Researcher: The target is cofilin, an actin-binding protein, from Sordariomyceta: MSNSGITVDEECIEKFNEMKLQKKIKWIVYKINDEGTKVVVDTSSESADWEPFREVLVNAKALNKNKTQGKGPRYAVYDFNYDLANGEGQRTKLTFISWSPDDASTFPKMMYASTKESFKRALSGLSGDELQANDEADLEENEMLKTVSKGTAALK

The starting design is a 68-residue minibinder: GDEDFHRAARELKAAYPTLLGIIRRVIADPDNARAASIELFALYSYLKERIEVGLRRYRKREAARRLQ

How does it sit?

Modeller: All structures and outcomes here are computed, not measured. The binder's second helix carries the interface. Its Ile38, Phe41, Ala42, Ser45 and Tyr46 pack against the target's N-terminal loop and the helix spanning Thr106 to Ser114. Further along, the binder's Glu49 hydrogen-bonds to target Ser100, while its Arg50, Arg56, Arg57 and Lys60 meet acidic target residues.

Researcher: What does Ser45Ala/Val53Phe do to this parent?

Modeller: It brings a large predicted loss. Ala45 still touches target Ala113 and Ser114, and Phe53 reaches target Gln132 as well as Asn134. However, the binder's Arg56 loses its hydrogen bonds to that pair, and Glu49 trades Ser100 for other partners. The bulky ring may disrupt this polar patch.

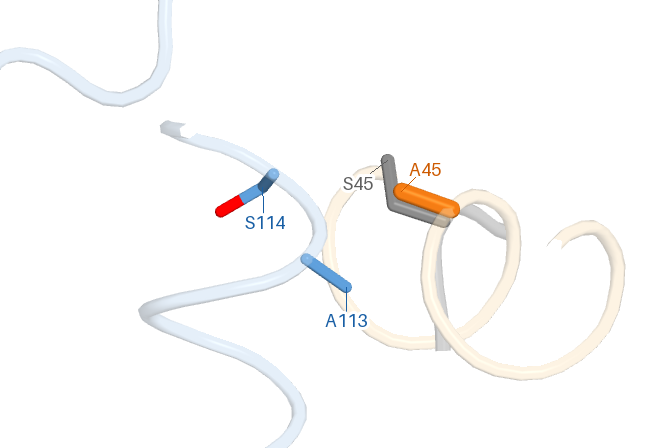
Ser45Ala beside target Ala113 and Ser114, with the old side chain gray, the new one orange and target residues blue. Each close-up shows one of several predicted models, with close polar atoms joined by dashes; the discussion ignores those that don't recur across predictions.

Researcher: And Glu49Lys/Arg57Glu?

Modeller: Binding is predicted to suffer greatly, and no reliable placement emerges. Reversing both charges probably forfeits Glu49's hydrogen bond to target Ser100 and Arg57's salt bridges to target Asp102 and Asp135.

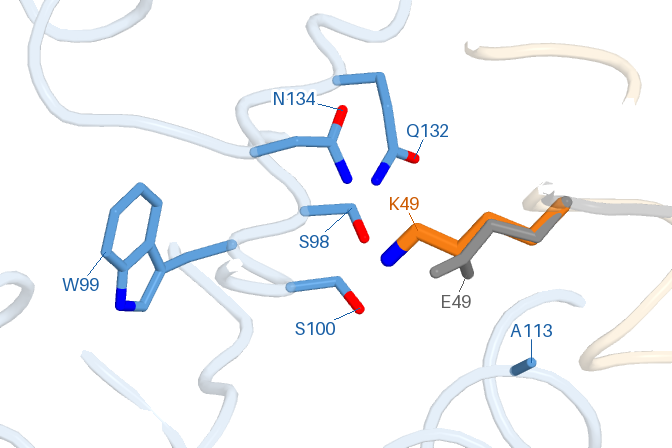
Glu49Lys overlaid on the parent's pose, near target Ser100, Gln132 and Asn134.

Researcher: How does Pro17Glu/Arg56Tyr fare?

Modeller: It gives a predicted gain and becomes the parent. The contacts hardly explain why: position 17, in the first helix, stays off the target, and Tyr56 gives up arginine's bonds to target Gln132, Asn134 and Asp138. The binder's Leu43 does settle against target Met110. Removing proline may steady the first helix, but neither mutation is isolated.

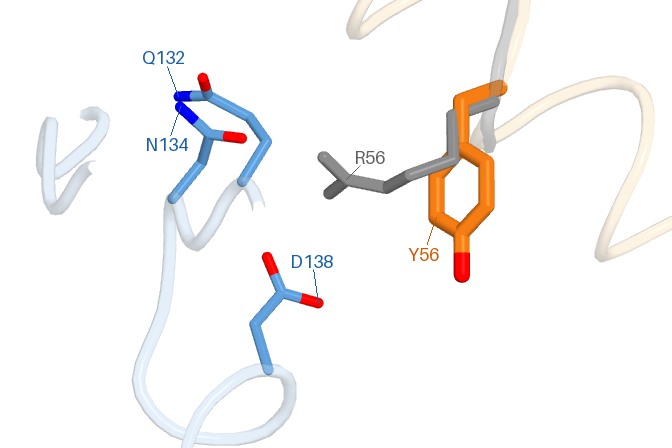
Arg56Tyr near target Gln132, Asn134 and Asp138.

Researcher: What about Ile38Phe/Ser45Pro?

Modeller: The predicted loss is large, although Phe38 keeps contact with target Ser4, and Pro45 with Ala113 and Ser114. Proline lacks a backbone hydrogen-bond donor and could distort the binding helix.

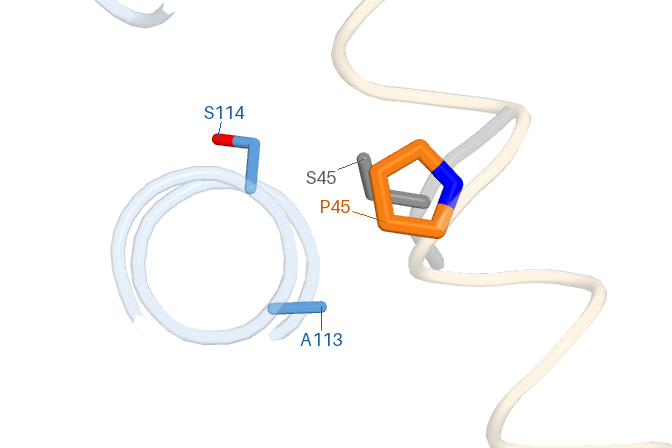
Ser45Pro beside target Ala113 and Ser114.

Researcher: Suppose the step is Asp2Glu/Tyr56Arg.

Modeller: Predicted binding is about unchanged, so the parent stays. Arg56 recovers its hydrogen bonds to target Asn134 and the Gln132 backbone, plus its salt bridge to Asp138. Position 2, in the first helix, remains clear of the target. Restored bonds need not mean a net benefit.

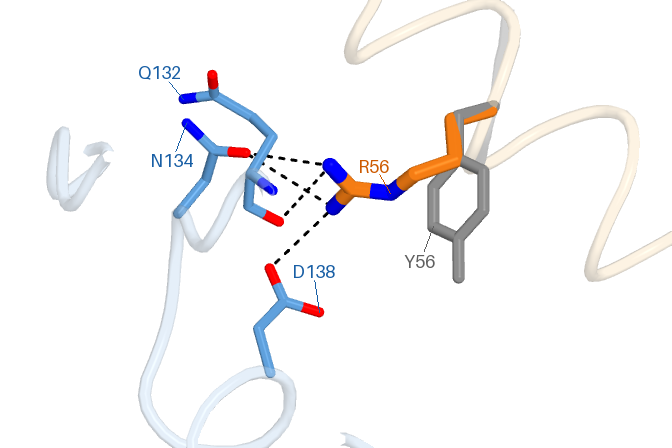
Tyr56Arg with target Gln132, Asn134 and Asp138.

Researcher: What happens with Ser45Asn/Glu49Lys?

Modeller: This is predicted to impair binding severely, leaving the binder's position uncertain. Asparagine may fit poorly where serine meets target Ala113 and Ser114, and lysine cannot accept a hydrogen bond from target Ser100. Both variants with Lys49 fail to settle, making it a suspect.

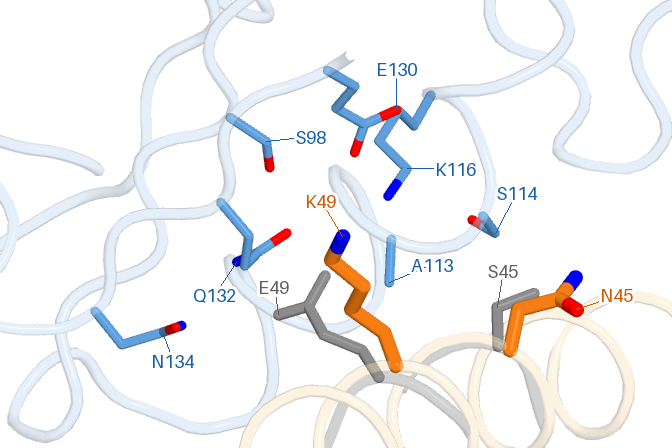
Ser45Asn/Glu49Lys overlaid on the parent's pose, near target Ala113, Ser114, Lys116 and Gln132.

Researcher: And Phe41Leu/Arg57Glu?

Modeller: A large predicted loss follows. Leu41 drops the ring's packing on target Asn3 and Ser114. Glu57 loses the salt bridges to target Asp102 and Asp135 and lies near Asp138, which probably repels it.

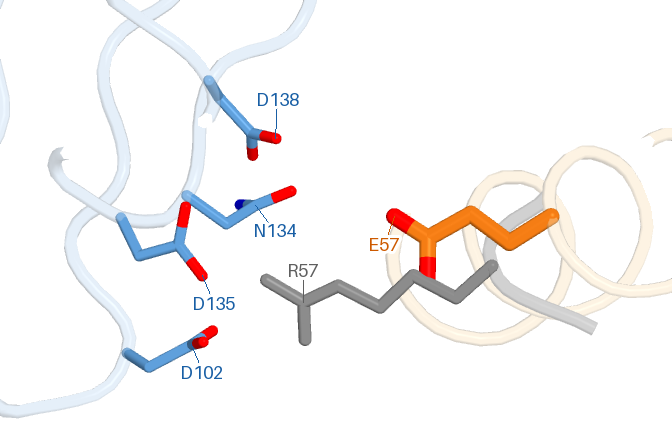
Arg57Glu among target Asp102, Asn134, Asp135 and Asp138.

Researcher: Where does Ser45Trp/Arg57His land?

Modeller: It is predicted to impair binding. Trp45 extends serine's contacts to target Glu117, but the binder's Ile38, Glu49 and Val53 lose their usual partners, suggesting a shifted helix. His57 hydrogen-bonds to target Asn134 and Asp138, yet a mostly neutral ring seems a poor substitute for arginine's salt bridges.

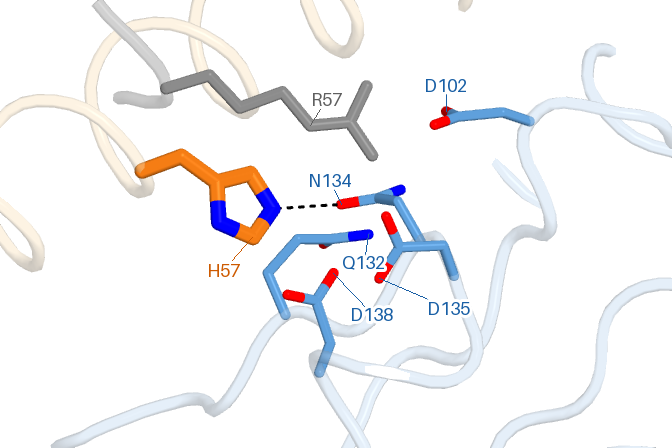
Arg57His near target Asp102, Asn134, Asp135 and Asp138.

Researcher: What comes of Phe41Val/Ala42Val?

Modeller: A large loss is predicted. Val41 keeps target Asn3 but loses Ser114. Val42 touches target Ser4, Met111 and Ser114 besides alanine's partner Met110, while binder Ser45 leaves Ala113. The added bulk may crowd the site, and beta-branched valine suits helices poorly.

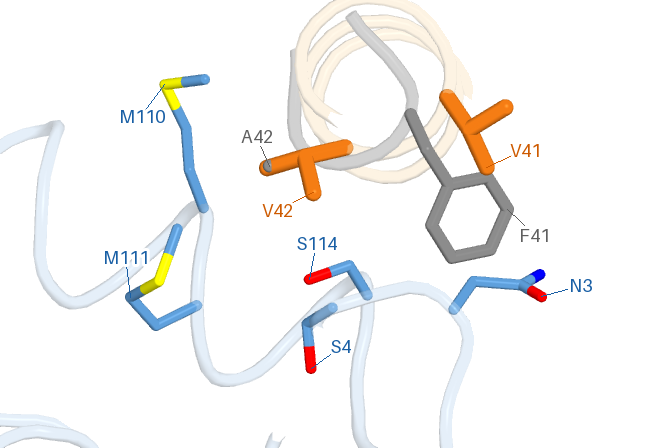
Phe41Val/Ala42Val with target Asn3, Ser4, Met110, Met111 and Ser114.

Researcher: How about Phe41Met/Tyr46Ile?

Modeller: The pair is predicted to impair binding sharply, with no dependable binding arrangement. Both aromatic rings go, including Tyr46's across target Thr106, Lys109 and Met110. Aliphatic chains may not replace those broad, flat surfaces.

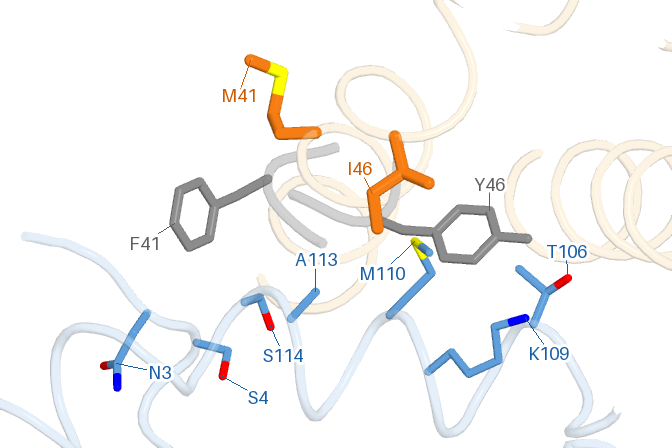
Phe41Met/Tyr46Ile overlaid on the parent's pose, near target Asn3, Thr106, Lys109, Met110 and Ser114.

Researcher: And Ala35Asp/Ile38Gln?

Modeller: That is a predicted loss. Position 35, early in the second helix, has no lasting target contact, and Gln38 touches target Ser4 as isoleucine does. The contacts offer no explanation, though added polarity may be unfavorable here.

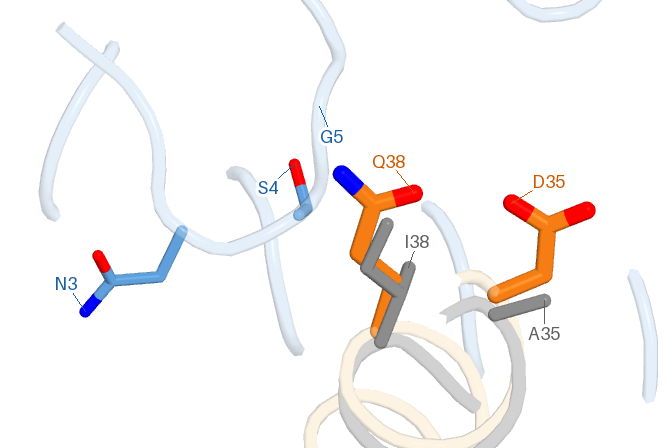
Ala35Asp/Ile38Gln beside target Asn3, Ser4 and Gly5.

Researcher: What does Ala14Glu/Ala64Glu change?

Modeller: Predicted binding holds about level, and the parent is kept. Glu14 reaches from the first helix to form a new hydrogen bond with target Thr106, while position 64, late in the second, stays uninvolved. An exposed bond may gain little over bonding to water.

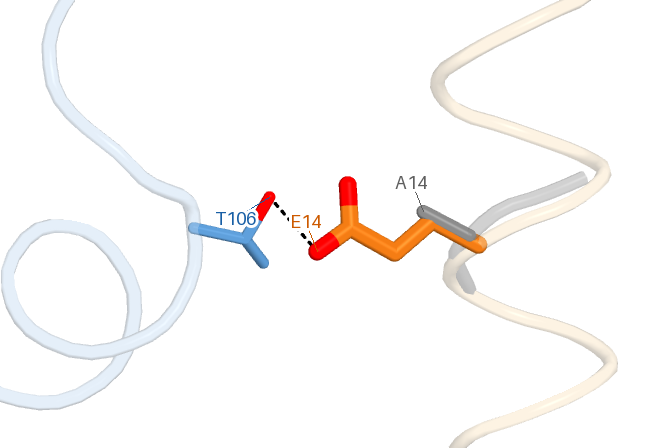
Ala14Glu beside target Thr106.

Researcher: Then Leu43Phe/Arg50Asn?

Modeller: The result is a large predicted loss. Phe43 only grazes target Met110, where leucine packs. Asn50 loses the salt bridge to target Asp102, which may matter more than escaping arginine's like-charged neighbor, target Lys109.

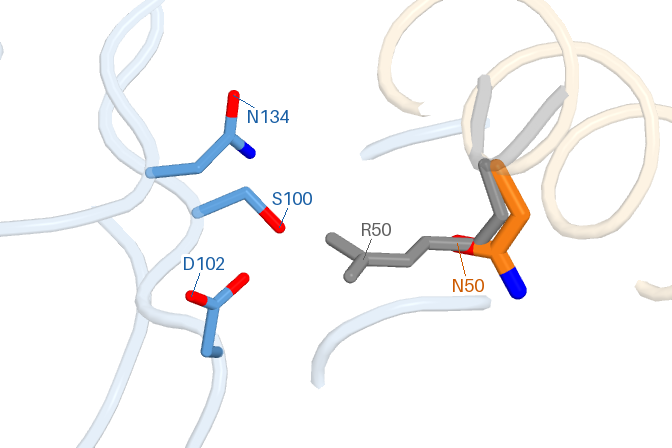
Arg50Asn near target Ser100, Asp102 and Asn134.

Researcher: What about Asn32Glu/Tyr56Arg?

Modeller: It is predicted to improve binding and becomes the parent. Arg56 regains its bonds to target Gln132, Asn134 and Asp138, while binder Leu43 eases off Met110. The same reversion is neutral alongside Asp2Glu, which suggests Glu32 contributes. Position 32 has no stable target contact, but glutamate could stabilize the start of the second helix.

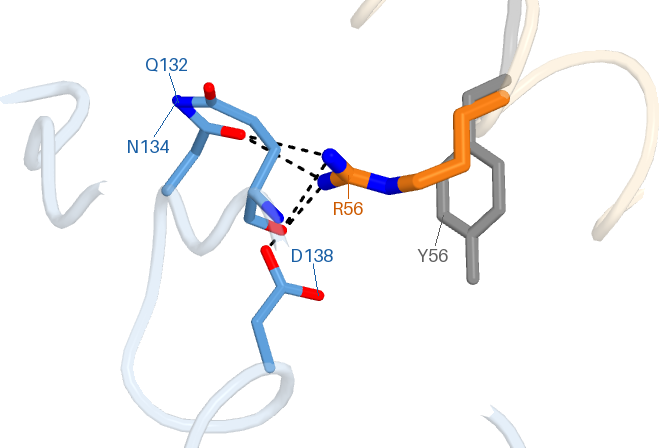
Tyr56Arg beside target Gln132, Asn134 and Asp138.

Researcher: How does Leu43Gln/Arg50Pro compare?

Modeller: It shows a large predicted loss, even though Gln43 meets target Met110 more fully than leucine does. Pro50 abandons the salt bridge to target Asp102 and may kink the helix.

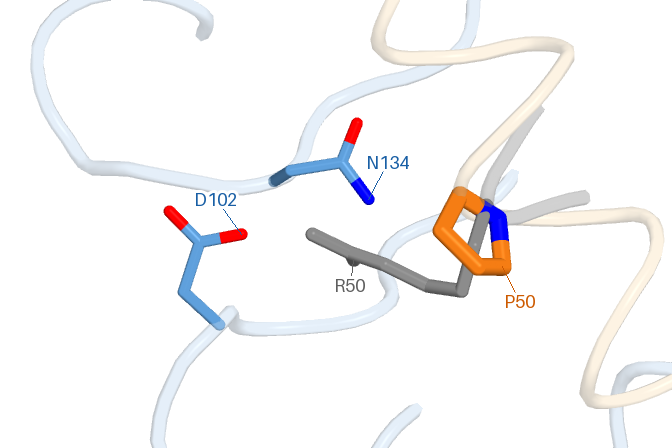
Arg50Pro near target Asp102 and Asn134.

Researcher: And Leu43Ser/Arg56Tyr?

Modeller: This step is predicted to impair binding. Ser43, like leucine, only brushes target Met110, and Tyr56 exchanges arginine's bonds for a faint touch on target Asp138. Since Tyr56 also appears in a predicted gain, losing leucine's helix-favoring, nonpolar side chain may be responsible.

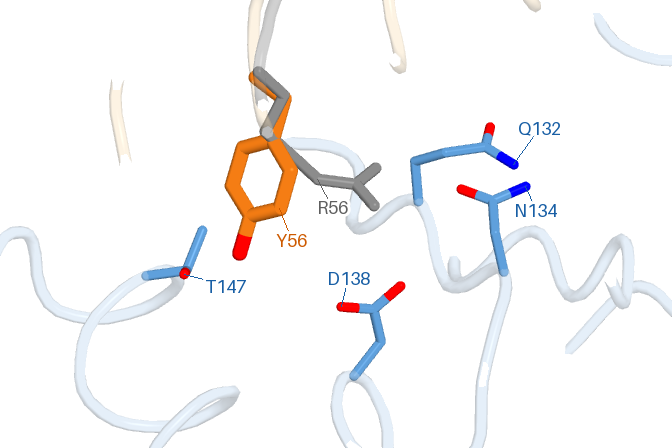
Arg56Tyr near target Gln132, Asn134, Asp138 and Thr147.

Researcher: Which design is best overall?

Modeller: The one carrying Pro17Glu/Asn32Glu, with Arg56 restored: GDEDFHRAARELKAAYETLLGIIRRVIADPDEARAASIELFALYSYLKERIEVGLRRYRKREAARRLQ

Its modelled interface is confident, and it shows a large predicted gain over the start, although neither new glutamate steadily touches the target.

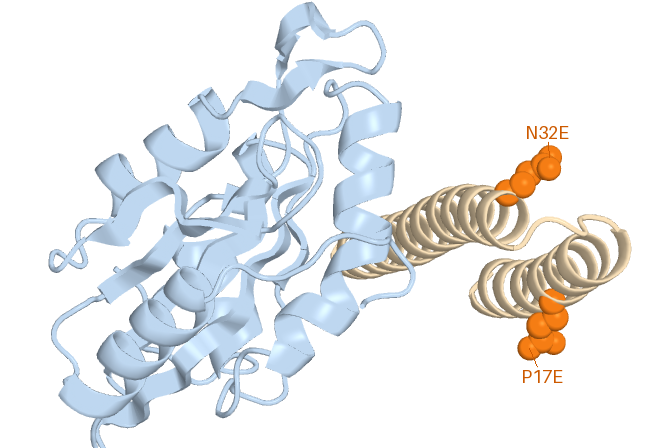
The final complex, target pale blue and binder pale orange, with side chains that differ from the start as orange spheres.

Researcher: So what does this target want?

Modeller: The predictions favor an unbroken helix with a packing region and a charged region, though paired mutations leave individual roles uncertain. For packing, they favor nonpolar Ile38, aromatic Phe41 and Tyr46, and small Ala42 and Ser45 on the binder. Beyond these, they favor Glu49 facing target Ser100, compact Val53 against Asn134, and Arg50 and Arg57 toward Asp102 and Asp135. Binder Arg56 bonds well but appears more negotiable, and Leu43 is best retained. Glutamates at 17 and 32 accompany the predicted gains, perhaps by supporting the fold. The predictions disfavor prolines in the binding helix, charge reversals, lost aromatic rings and extra bulk at the small positions.